Interviewer: What surface of the target does the binder cover?

Designer: A mostly helical face of a bacterial RelE/ParE family toxin, plus a strand near its N terminus, with both hydrophobic and charged side chains. All structures and binding effects discussed here are computed predictions rather than measurements.

Interviewer: The target sequence is: MKPLSFHPEIAIDIKGSYNWYEKQLEGLGKEFLYELENGFEAIQNFPNAWANYQYDFKRYILNKFPFSIIYKESNEEIFIIVVMHNSRKPNYWADRII

The starting antibody Fv is: VH: QVQLQESGPGLVKPSETLSLTCTVSGFYINAYSLHWVRQAPGKGLEWLGVIYPIGTIEYNTPFTSRLTISVDTSKNQFSLKLSSVTAADTAVYYCARTKRGALAHWGQGTLVTVSS VL: EIVLTQSPDFQSVTPKEKVTITCRASQSVGSNLHWYQQKPDQSPKLLIKHATTLESGIPSRFSGSGSGTDFTLTINSLEAEDAATYYCQQYATSIDTFGQGTKLEIK

Folding the sequences together gives this model.
Amino acid sequence: MKPLSFHPEIAIDIKGSYNWYEKQLEGLGKEFLYELENGFEAIQNFPNAWANYQYDFKRYILNKFPFSIIYKESNEEIFIIVVMHNSRKPNYWADRII
Amino acid sequence: QVQLQESGPGLVKPSETLSLTCTVSGFYINAYSLHWVRQAPGKGLEWLGVIYPIGTIEYNTPFTSRLTISVDTSKNQFSLKLSSVTAADTAVYYCARTKRGALAHWGQGTLVTVSS
Amino acid sequence: EIVLTQSPDFQSVTPKEKVTITCRASQSVGSNLHWYQQKPDQSPKLLIKHATTLESGIPSRFSGSGSGTDFTLTINSLEAEDAATYYCQQYATSIDTFGQGTKLEIK
Repeated sequence: MKPLSFHPEIAIDIKGSYNWYEKQLEGLGKEFLYELENGFEAIQNFPNAWANYQYDFKRYILNKFPFSIIYKESNEEIFIIVVMHNSRKPNYWADRII
Repeated sequence: QVQLQESGPGLVKPSETLSLTCTVSGFYINAYSLHWVRQAPGKGLEWLGVIYPIGTIEYNTPFTSRLTISVDTSKNQFSLKLSSVTAADTAVYYCARTKRGALAHWGQGTLVTVSS
Repeated sequence: EIVLTQSPDFQSVTPKEKVTITCRASQSVGSNLHWYQQKPDQSPKLLIKHATTLESGIPSRFSGSGSGTDFTLTINSLEAEDAATYYCQQYATSIDTFGQGTKLEIK
């Protein structure tokens, strides 16, 4: 099982969505964060099980929320580059690719 | 395997800051929700707060002005600071990690006594 | 804040009996409720998650039921090792809360 690493801007990706869901219904942002936790665990346990996406990244789609975790497995780690709404285009996070 | 272990001073003077560290192993600290829960001697469990994946924090209402939860990923540590303590803050302090929203993994707990 | 009220606070029980502990929420929590067991000088142990789901490794004599505001933990045939304090916990809002606890002792 390879270690996870996270792009620094993911905190911004998550915080805005958490706050928005909490405004819709108290506790909904909490459910969103727990679904992310489940997604990180699923990616770590089965990094090859999820769909190919763009720029040689893979995409895990959350079950209860219209969001995706975009990641790439290397020899040493699994890198999480973005947590994004499913309607967003991949070019907005392309700057995170080094 | 998942492990959590609390550490810190067992005795703290009134009005000072209680400071505890939870050292974790077997998981990546930023990927999981981490909670602090305490239990005064002979009393029930009291939820203090949580840090969610990637740093979103919530505190129980009575503690919002006194409690700070933080993470140091380089040390695999998650910490609690509680300022302006009184004898009412004497308790066993637990750190815990979620699995699917439930507190499935607990540290052994550490007693902190607030006394002159 | 959602207040959880457990009943009874304390119960003396005989081995092999069926034991029922209740937890009532001050407002609906849906199924967002967990049950914990705590033995003296030990950390809490997760028993039941999401009101009804038995945690892995927990004996099948434990079961949970309920939704909304009224929840029940049942021990179908009590064993001596089940003497402990039991807590419900809700996680339906941004603030988690625990019930006050129910202590079971063996007669």

Numbering is sequential along each chain. H: and L: mark the binder's heavy and light chains, and target residues have no prefix. Would H:S33F, in CDR-H1, be worth keeping?

Designer: No, predicted binding declines sharply. The serine hydrogen-bonds to E37, whereas the phenylalanine variant cannot be placed reliably on the target. Losing the hydroxyl and adding a bulky ring probably both hurt.

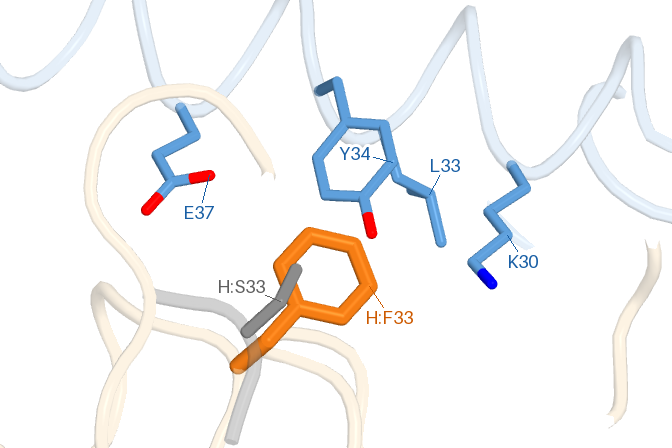
H:S33F near K30, L33, Y34 and E37, with the old side chain gray, the new one orange and target residues blue. The close-ups each come from a single predicted structure, whose polar contacts are dashed; the description keeps to bonds found in a majority of the models.

Interviewer: Relative to the running best, would L:N32K, in CDR-L1, be expected to raise or lower binding?

Designer: Raise it, most likely, so it is carried forward. The asparagine only grazes E31, while the longer, positive lysine lies against it and forms a salt bridge, the likely source of the gain. H:Y32 also picks up a hydrogen bond to E41.

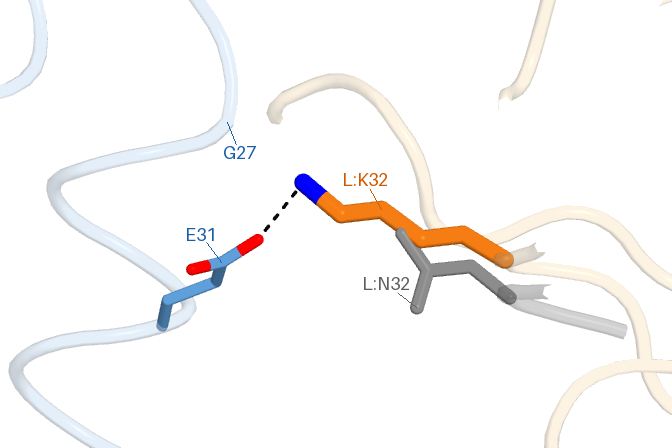
L:N32K with G27 and E31.

Interviewer: Will L:T93S, in CDR-L3, let the binder engage more strongly?

Designer: No, about as strongly in the prediction, so threonine stays. Both residues rest against E26 and hydrogen-bond to K30 through their own backbone, suggesting that the methyl group is dispensable.

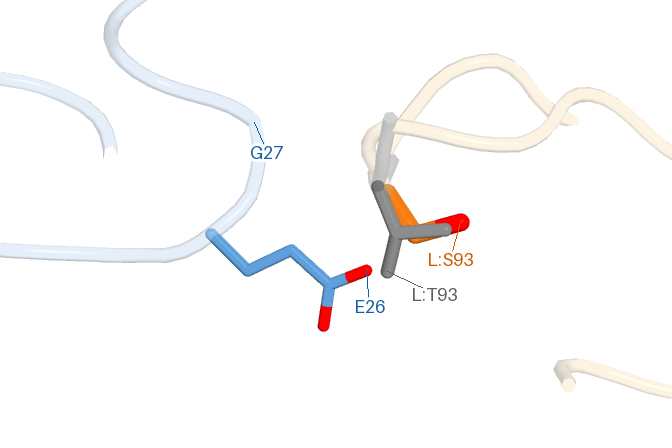
L:T93S with E26 and G27.

Interviewer: Consider H:Y28W, in CDR-H1. Does it raise, lower or preserve binding?

Designer: It preserves modelled binding and is not adopted. Tyrosine touches K2 and P3, while tryptophan touches only P3. The larger ring seems to find nothing more to grip.

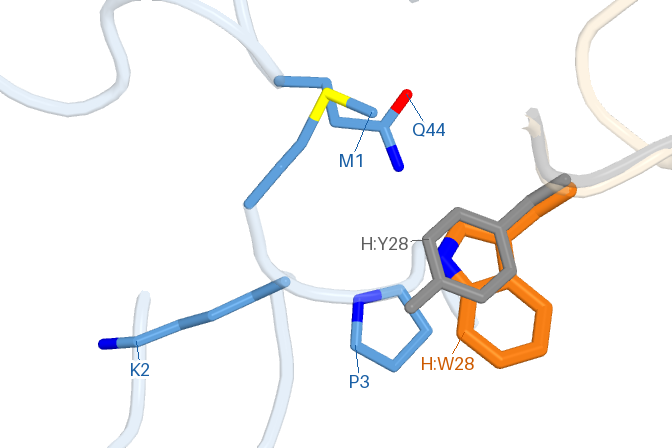
H:Y28W with M1, K2, P3 and Q44.

Interviewer: If H:I54L were adopted in CDR-H2, would it be worth keeping?

Designer: Yes, predicted binding improves, and it joins the running best. Both side chains sit on the hydrophobic patch of F6, I10, A11 and I14, so the contacts alone don't explain the gain. Leucine branches farther from the backbone and may fit more comfortably.

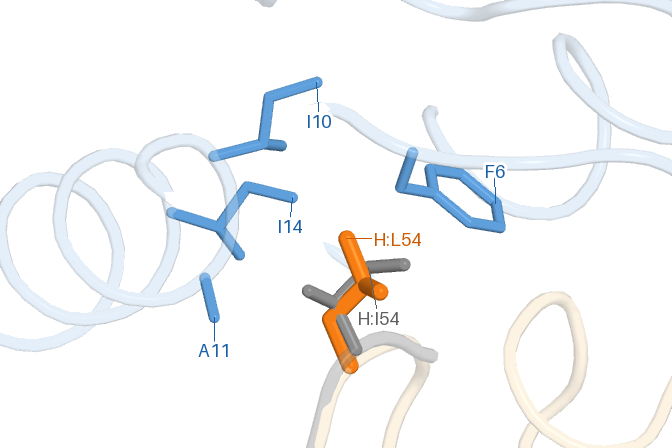
H:I54L with F6, I10, A11 and I14.

Interviewer: Would you expect H:G101Q, in CDR-H3, to raise or lower binding?

Designer: Neither; predicted binding is about level, so glycine stays. Glycine hardly reaches Y34 and glutamine settles against it, but the added contact brings no clear benefit.

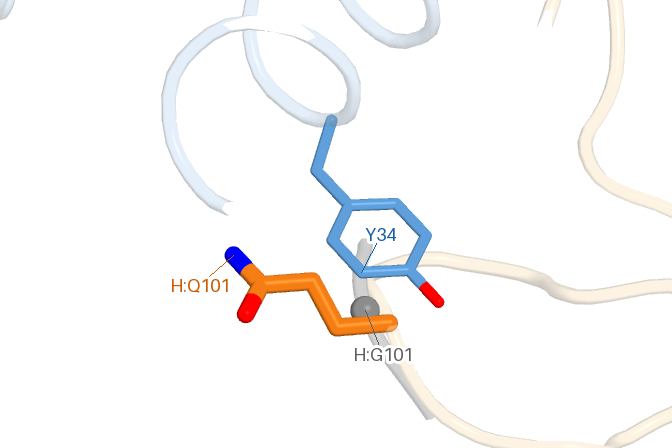
H:G101Q with Y34.

Interviewer: Will H:Y32S, in CDR-H1, give a stronger hold?

Designer: No, the computed hold is similar, and tyrosine is retained. Its ring lies against E37 and E41, whereas serine merely brushes E37. That packing apparently contributes little.

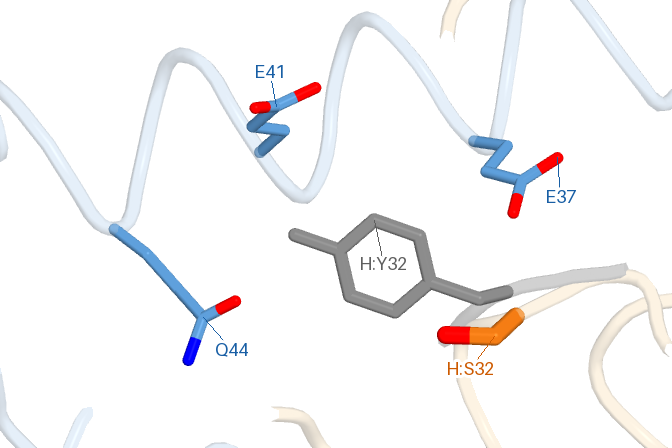
H:Y32S with E37, E41 and Q44.

Interviewer: Consider L:D96P, in CDR-L3. What happens to binding?

Designer: It is predicted to fall steeply. The aspartate forms a salt bridge with K30, and with proline no trustworthy bound arrangement emerges. Proline removes the charge and may also distort the loop; this variant cannot separate the two effects.

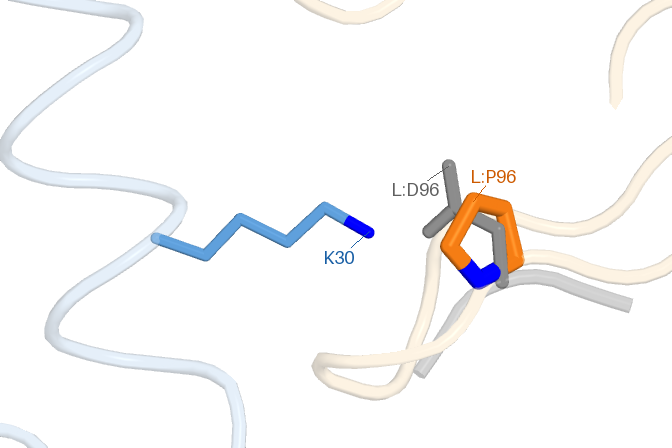
L:D96P with K30.

Interviewer: Would H:Y28K be worth adopting?

Designer: Not especially; predicted binding barely moves. In the running best, tyrosine contacts P3 and Q44, and lysine keeps only P3. Nearby, H:N30 and H:A31 gain contact with F6 and H:Y32 hydrogen-bonds to Q44, with no net advantage.

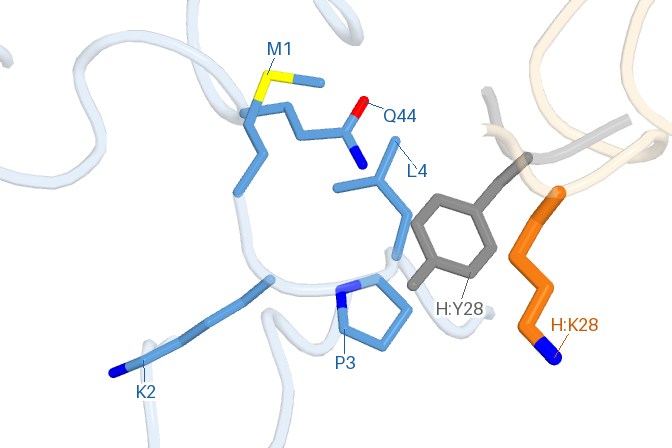
H:Y28K with P3, L4 and Q44.

Interviewer: Against the running best, would H:L54W raise or lower binding?

Designer: Lower it, by prediction. Tryptophan keeps F6, A11 and I14, loses I10 and reaches L33 and F40. The binder shifts, and CDR-H1 gains contacts with L4 but gives up packing against Y34, E37 and F40. The ring is probably too large to fit without displacing its neighbours.

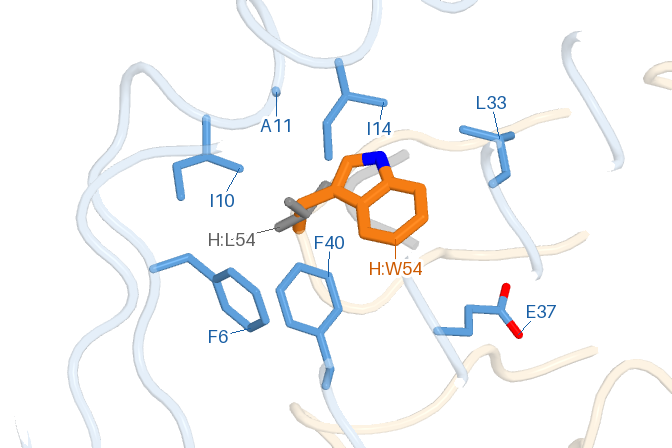
H:L54W with F6, I10, A11, I14, L33 and F40.

Interviewer: Will H:G26L, in CDR-H1, let the binder engage more strongly?

Designer: No, about as strongly as modelled, so glycine remains. Neither residue makes lasting contact with the target, so the added hydrophobic group presumably has no partner.

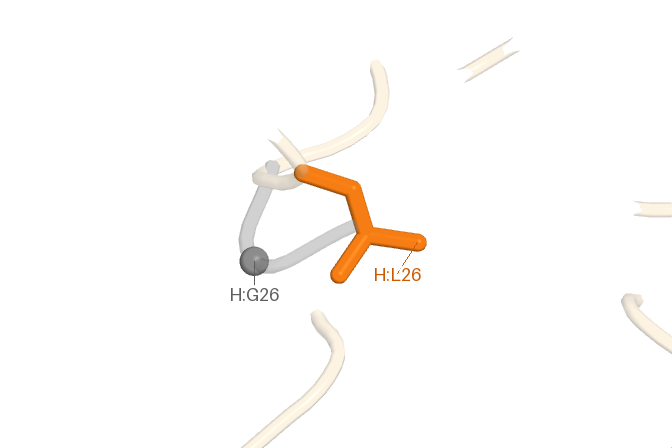
H:G26L, with no target residue close enough to be drawn.

Interviewer: Take H:T56Y, in CDR-H2. Does it raise, lower or preserve binding?

Designer: It lowers predicted binding. Threonine nestles against Y18 and L33. Tyrosine keeps L33, meets I14 and K15, and hydrogen-bonds to the backbone of A11 and K15, but leaves Y18. Meanwhile H:L54 loses A11, H:A31 loses F40 and H:S33 loses Y34. The new bonds seem not to repay the disturbed packing.

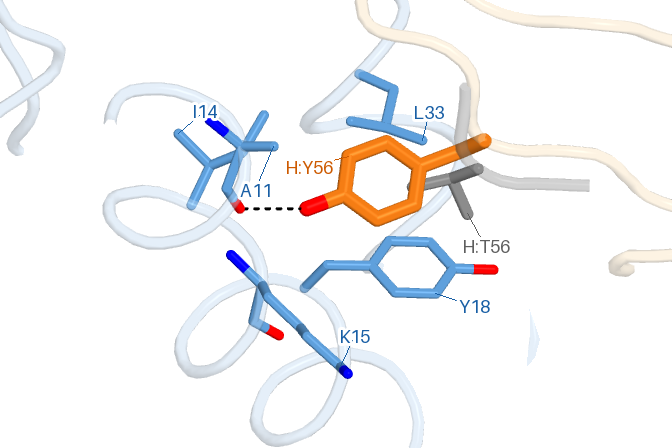
H:T56Y with A11, I14, K15, Y18 and L33.

Interviewer: If H:Y32F were adopted, would it earn its place?

Designer: Not especially; computed binding hardly differs. Phenylalanine lies against E37 and E41 just as tyrosine does. Together with the serine variant, this suggests that neither hydroxyl nor ring is essential.

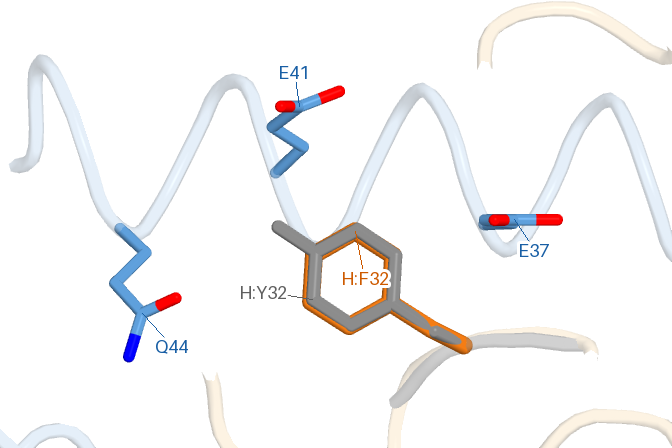
H:Y32F with E37, E41 and Q44.

Interviewer: Should H:H35W, in CDR-H1, raise or lower binding?

Designer: It is expected to lower it. Histidine hydrogen-bonds to Y34, while tryptophan has no stable target contact. H:S33 and H:T98 also lose their packing against Y34, and L:K32 its packing against E31. The bulkier ring probably unsettles the site that holds Y34.

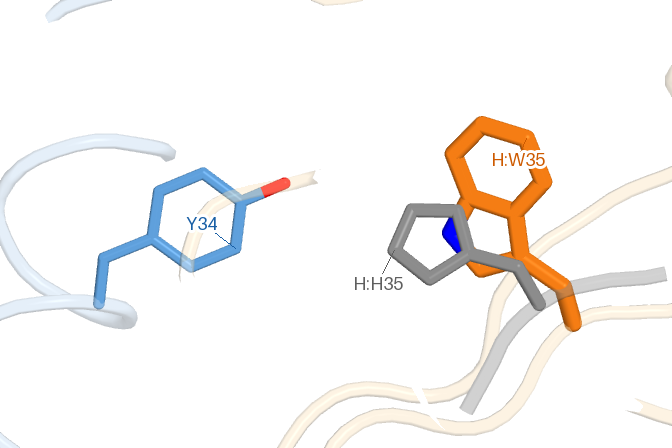
H:H35W with Y34.

Interviewer: Will H:K99R, in CDR-H3, strengthen the engagement?

Designer: No, predicted strength is much the same, so lysine stays. It only skims E37 and E41, and arginine only skims E37. Neither positive group appears placed to pair firmly with those glutamates.

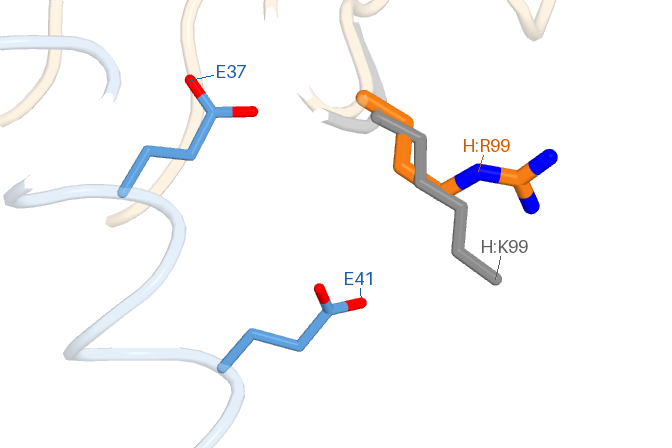
H:K99R with E37 and E41.

Interviewer: Consider H:Y28T. Does it raise, lower or preserve binding?

Designer: It raises predicted binding and is kept. Tyrosine leans on P3 and Q44, whereas threonine sits against L4 and hydrogen-bonds to both the L4 backbone and Q44. H:N30 and H:A31 also gain F6, but they do so with lysine here too. The likelier explanation is therefore a short side chain whose hydroxyl makes bonds that tyrosine, tryptophan and lysine do not.

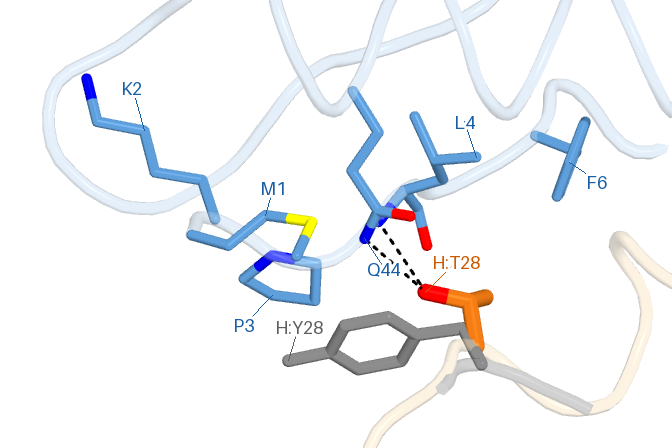
H:Y28T with P3, L4, F6 and Q44.

Interviewer: Which design comes out best overall?

Designer: The one carrying L:N32K, H:I54L and H:Y28T. It is predicted to bind far better than the start, with a confidently modelled interface.

Its sequence is: VH: QVQLQESGPGLVKPSETLSLTCTVSGFTINAYSLHWVRQAPGKGLEWLGVIYPLGTIEYNTPFTSRLTISVDTSKNQFSLKLSSVTAADTAVYYCARTKRGALAHWGQGTLVTVSS VL: EIVLTQSPDFQSVTPKEKVTITCRASQSVGSKLHWYQQKPDQSPKLLIKHATTLESGIPSRFSGSGSGTDFTLTINSLEAEDAATYYCQQYATSIDTFGQGTKLEIK

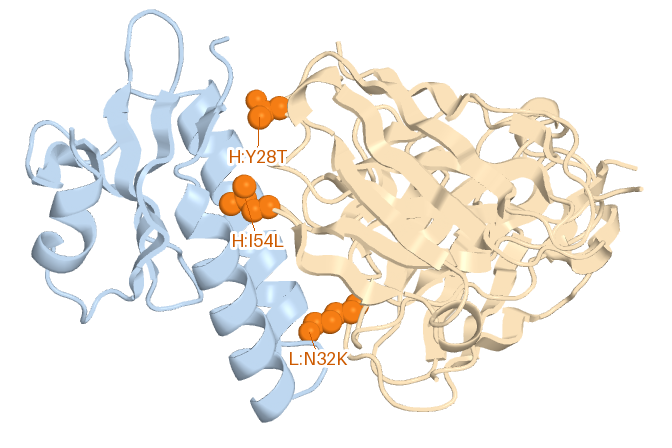
The whole final complex, with the target pale blue, the binder pale orange and the side chains that differ from the start as orange spheres.

Interviewer: What does this target want from a binder?

Designer: The predictions favor moderately sized side chains on its hydrophobic surface: leucine at H:54 against F6, I10, A11 and I14, and threonine at H:56 against Y18 and L33. They favor compact hydrogen-bonding groups, with H:T28 meeting L4 and Q44, H:S33 meeting E37 and H:H35 meeting Y34. They also favor opposite charges that can actually pair, L:K32 with E31 and L:D96 with K30. H:Y52, H:P53, H:E58 and H:T98 help form the modelled interface too, though no variant tests them.

The changes at H:26, H:32, H:99, H:101 and L:93 make little predicted difference. What the predictions discourage is a large aromatic side chain at H:33, H:35, H:54 or H:56, even one that adds contacts, and proline in place of the aspartate at L:96.